# Binder design against 14 kDa phosphohistidine phosphatase

A methionine in a surface loop marks this site on 14 kDa phosphohistidine phosphatase, with aromatic rings and acidic side chains around it. The binder is a 63-residue miniprotein that meets the site with an N-terminal loop and two helices. All structures and outcomes here come from a structure prediction model, and none has been tested experimentally.

Target sequence: MCTQTRAAALMANIPLADIDPSGVFKYVLIRVHSREEGDESEVDIVRGYGWAEYHADIYDKVSEELEKGGHLDCECIGGGRIKHDAQAKKIHVYGYSMGFGRANHAVATEKLQARYPDYEVTWANEGY

Starting binder: QNNLGEEDEAPEETRKFFFQMRKAAEEYLSKISSKRERRRERKRIYRQIRLLLKEIKRRLKQQ

Each round makes one swap in the working design, the best so far, and is judged against it.

## The binder's loop and the end of its second helix

What happens with D8H? In the binder's loop, Asp8 forms a salt bridge with the target's Arg81 and rests against its Tyr128. Predicted binding hardly changes, so the starting design stays. His8 has no lasting contact with the target, which suggests that the salt bridge adds little.

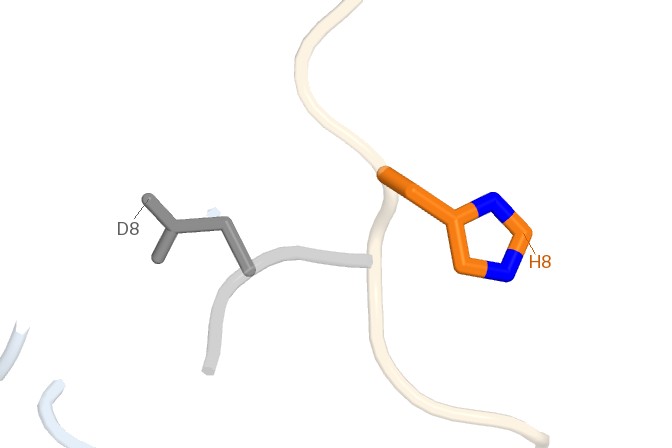
D8H, with the old side chain gray and the new one orange; target residues are blue in close-ups, though none is near enough to appear here. In every panel, a dashed line is a polar contact in that particular model; the description keeps to bonds found in a majority of the models.

How does K57M fare? Lys57, on the binder's second helix, only grazes the target's Tyr54. The swap is predicted to bind far better and becomes the working design. Met57 settles against Tyr54, and the binder's Arg50 gains contact with the target's Tyr59. A flexible, uncharged side chain probably covers the aromatic ring better than lysine, whose charged tip prefers water.

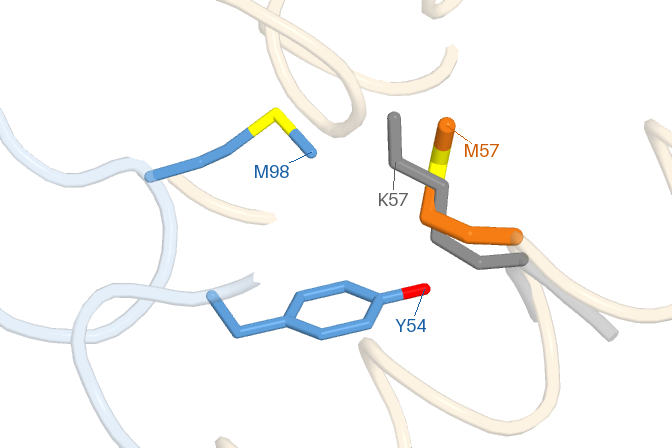
K57M beside the target's Tyr54 and Met98.

What does L4F do? The binder's loop residue Leu4 brushes the target's Lys26, Arg81 and Tyr128. The model rates binding about the same, and leucine stays. Phe4 finds no steady partner, and the binder's Lys43 stops resting against the target's Cys74. Extra hydrophobic bulk seems to have nowhere to lodge here.

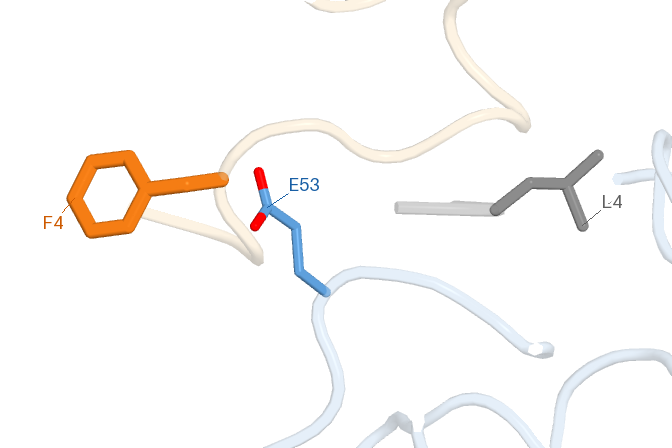
L4F with the target's Glu53.

Does K61R make a difference? Near the end of the second helix, the binder's Lys61 makes a salt bridge with the target's Glu53. Predicted binding stays level, so the swap is set aside. Arg61 forms the same bridge, and either positive side chain apparently serves.

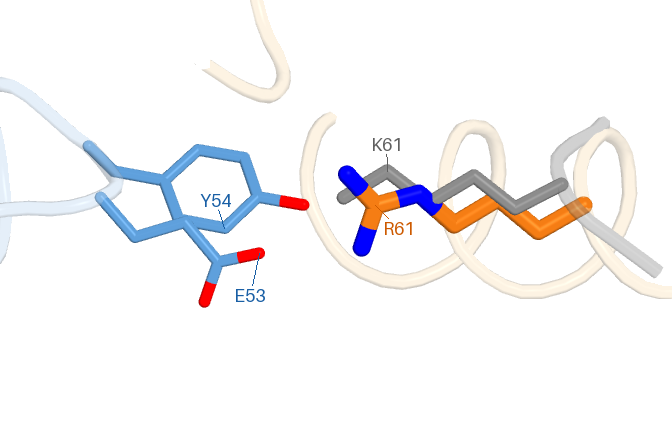
K61R near the target's Glu53 and Tyr54.

## Around the target's Met98 and Glu53

What follows from F18I? Phe18, on the binder's first helix, lies against Met98, the target's loop methionine. The result is a large predicted loss, and phenylalanine is kept. Ile18 still touches Met98, but the binder's Ile49 loses contact with the target's Gly99, while the binder's Glu7 gains one with the target's His55. Aromatic rings pair well with methionine sulfur, and a smaller, branched side chain may both fit less well and shift the neighboring helix.

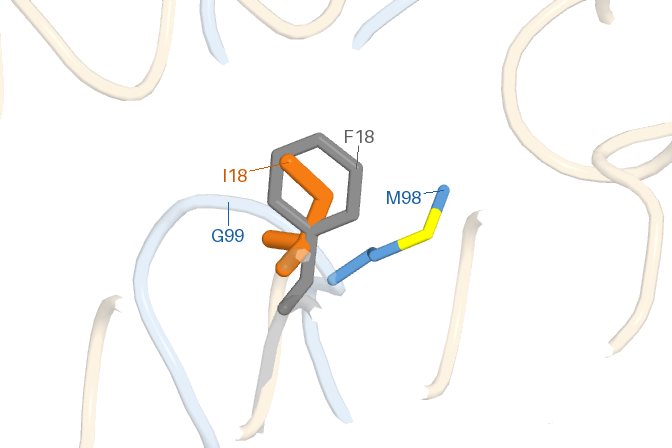
F18I with the target's Met98 and Gly99.

How does the binder's loop respond to E7D? Its Glu7 leans on the target's Lys26 and Met98, and hydrogen-bonds to His55 and the Met98 backbone. By the model, the variant is about as likely to bind, and Glu7 remains. Asp7 lacks those hydrogen bonds but touches Tyr54 and Met98. The binder's Glu6 also comes to rest against the target's Lys26, and its Lys43 against the target's Asp73. These contacts may offset the shorter reach of aspartate.

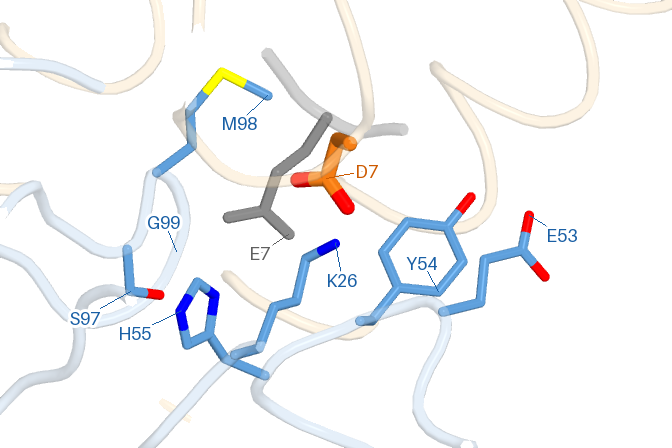
E7D among target residues including Lys26, Tyr54, His55 and Met98.

What about E6G, next door? The binder's Glu6 sits close to the target's Glu53, another negative charge. This swap is predicted to improve binding and is carried forward. Gly6 only skims the target's Glu53 and Tyr54, but the binder's Glu7 gains a backbone-to-backbone hydrogen bond with Glu53 and contact with His55. The binder's Lys61 loses its bridge to Glu53. Glycine likely relieves repulsion and lets the loop bend into a closer fit.

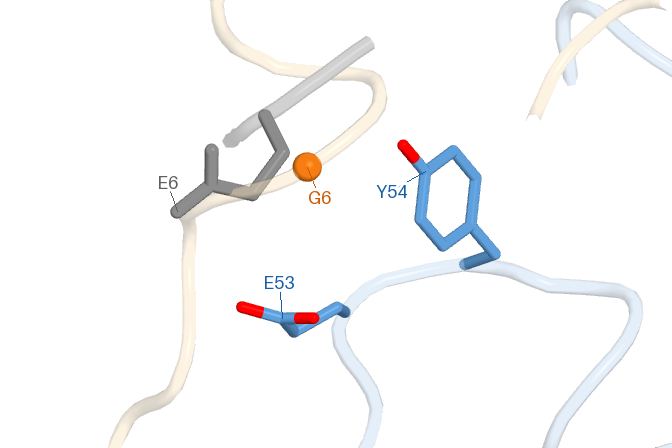
E6G beside the target's Glu53 and Tyr54.

## Across the target's Ala56, Gly99 and Phe100

Where does R50N lead? From the second helix, the binder's Arg50 contacts the target's Ala56, Tyr59 and Phe100 and forms a salt bridge with Asp60. The swap is predicted to boost binding and joins the working design. Asn50 gives up Tyr59 and the bridge, keeps Ala56 and Phe100, and now nestles against the target's Gly99, hydrogen-bonding to its backbone. A short amide anchored to the backbone may be worth more here than a charge pair at the end of a long, mobile side chain.

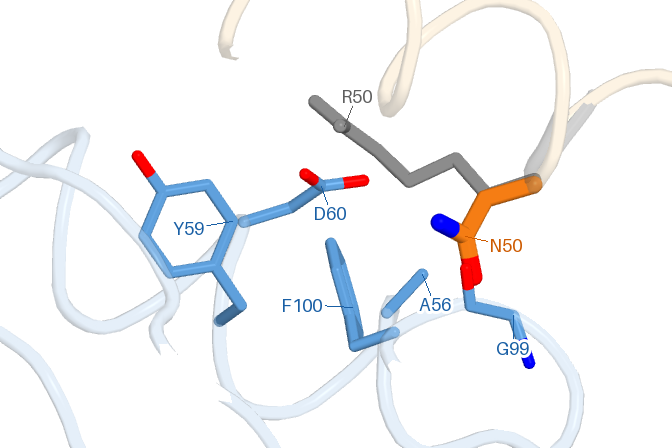
R50N with the target's Ala56, Tyr59, Asp60, Gly99 and Phe100.

What comes of K54L, one turn along? The binder's Lys54 lies against the target's Tyr54 and pairs with its Asp57. Predicted binding is essentially unchanged, and lysine stays. Leu54 keeps the ring contact without the salt bridge, so greater hydrophobicity perhaps balances the lost charge pair.

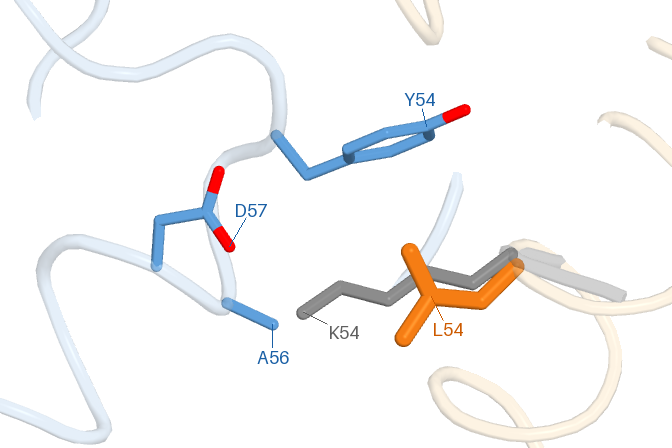
K54L near the target's Tyr54, Ala56 and Asp57.

How does R22M compare? Arg22, on the binder's first helix, touches the target's Met98, Phe100 and Gly101 and hydrogen-bonds to the Met98 backbone. The model sees neither gain nor loss, so arginine remains. Met22 loses the hydrogen bond but keeps those neighbors and adds Gly99. Laying a long side chain along this loop may matter more than its charge.

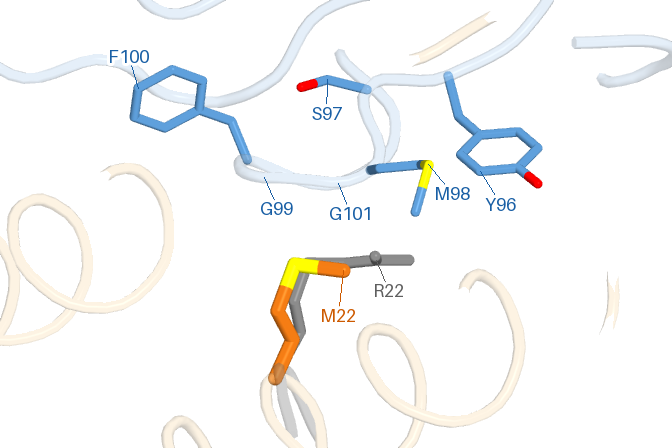
R22M alongside the target's loop from Tyr96 to Gly101.

What is the effect of I49L? The binder's Ile49 sits against the target's Gly99 from the second helix. The two versions are predicted to bind about equally, and isoleucine is retained. Leu49 reaches Gly99 only lightly, suggesting that a looser contact here does not alone explain the F18I result.

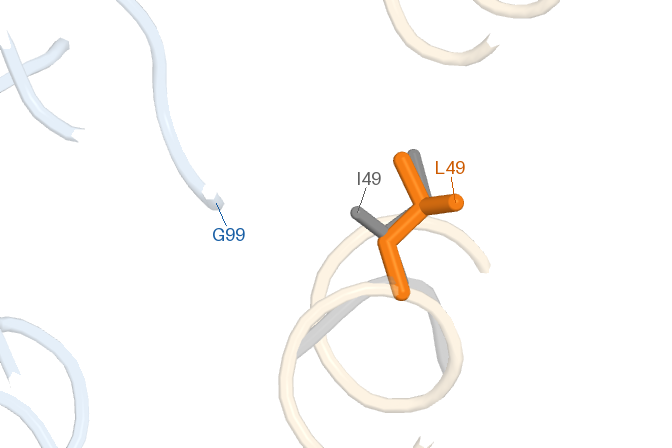
I49L with the target's Gly99.

## The binder's first helix and loop, and the target's Glu75

Does E27D shift anything? Glu27, on the binder's first helix, has no regular partner on the target. Predicted binding holds steady, and the swap is not kept. Asp27 also stays clear of the target and carries the same charge, which probably explains the tie.

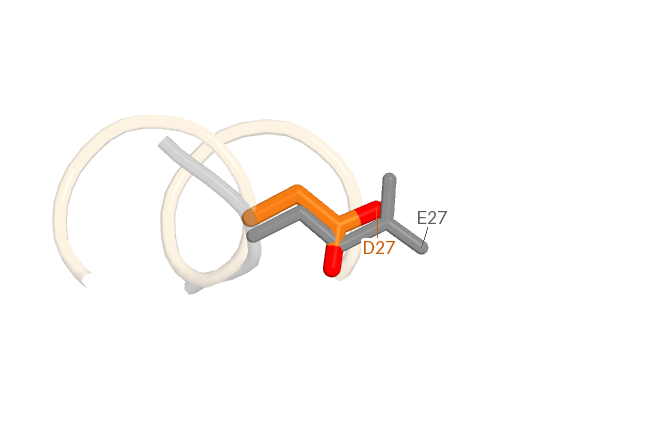
E27D, with no target residue near enough to draw.

And M21L, on the same helix? The binder's Met21 makes no sustained contact with the target. The variant is predicted to bind much as before, so methionine stays. Leu21 makes none either, and the helix seems to accept both hydrophobic side chains.

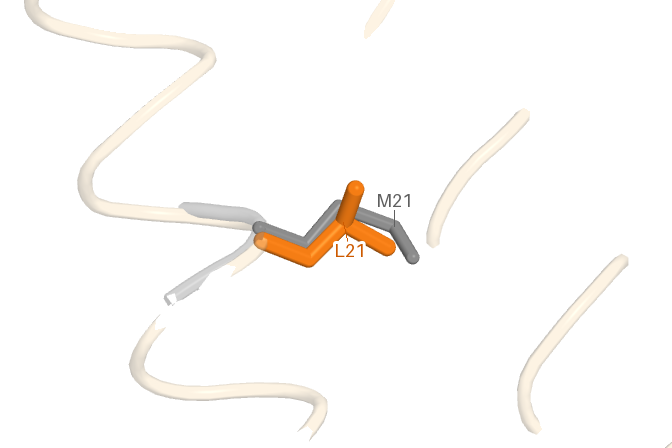
M21L, with no target residue within drawing range.

What does L4S bring to the loop? In the working design, the binder's Leu4 now grazes the target's Ala52 and Glu53. There is no appreciable predicted change, and leucine remains. Ser4 just brushes Glu53. Since aromatic and small polar replacements both tie with leucine, this side chain probably contributes little.

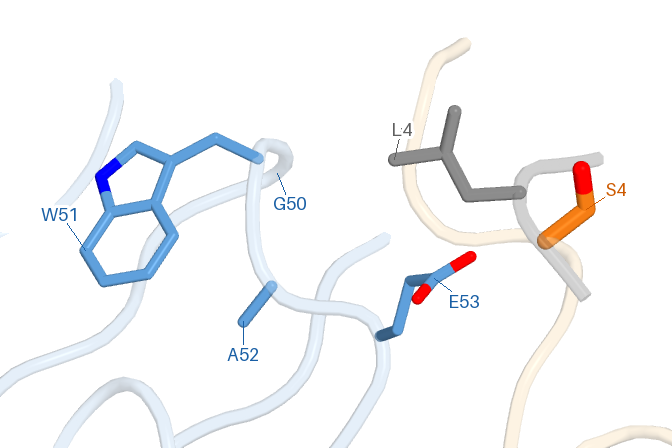
L4S near the target's Gly50, Trp51, Ala52 and Glu53.

How does R42H turn out? Arg42, on the binder's second helix, lies along Glu75 in a target strand and forms a salt bridge with it. Binding is predicted to be similar, and arginine is kept. His42 has only glancing contact with the target's Glu75 and Cys76. The bridge appears dispensable, perhaps because water competes for both charges.

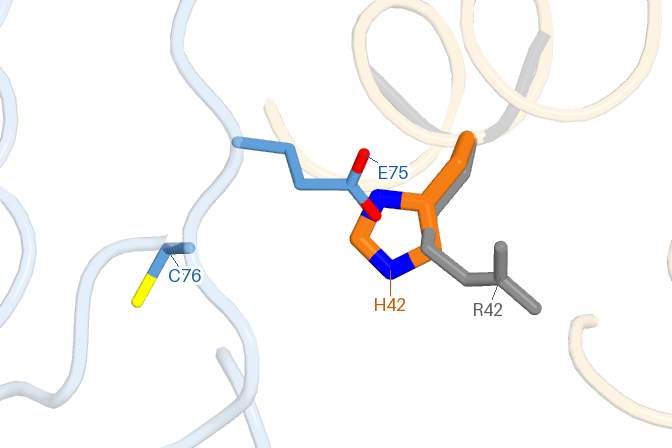
R42H with the target's Glu75 and Cys76.

What happens at the binder's N-terminus with Q1V? Gln1 has no stable contact with the target. Predicted binding barely moves, and the working design stands. Val1 finds no partner either, so its hydrophobic surface likely goes unused.

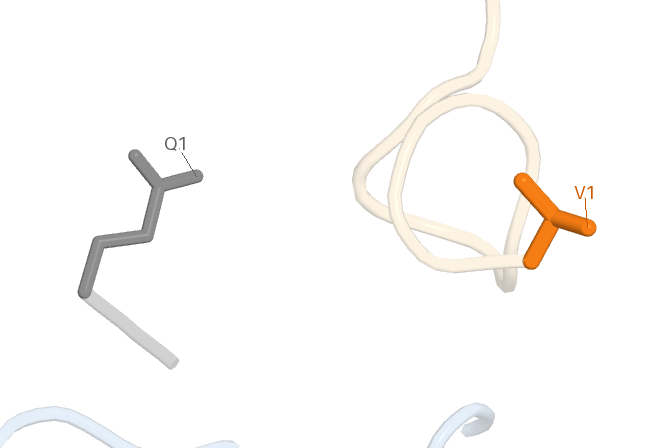
Q1V, with no target residue close enough to show.

## The whole interface

The best design carries E6G, R50N and K57M. It is predicted to bind far better than the start, and the model is confident in its interface.

Final binder: QNNLGGEDEAPEETRKFFFQMRKAAEEYLSKISSKRERRRERKRIYRQINLLLKEIMRRLKQQ

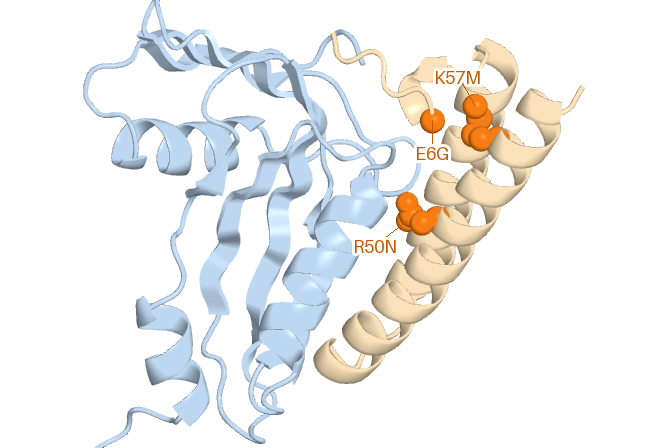
The final complex, with the target pale blue, the binder pale orange and the positions changed by E6G, R50N and K57M as orange spheres.

The predictions favor a binder that closely covers the target's Met98 to Phe100 loop and its Tyr54. On the binder, that means an aromatic ring at position 18 against Met98, a short amide at 50 that bonds to the Gly99 backbone, and a hydrophobic side chain such as methionine at 57 against Tyr54. Glycine is preferred to glutamate at 6, where the binder's loop passes the target's Glu53. The binder's Tyr46 and Leu53 also line this surface, though no swap tests them.

Binder positions 1, 4, 7, 21, 22, 27 and 49 tolerate the replacements tried, and the salt bridges from 8, 42 and 54 can each be lost singly at little predicted cost. The predictions argue against trading the ring at 18 for isoleucine, placing a negative charge at 6, and using long, positively charged side chains at 50 and 57.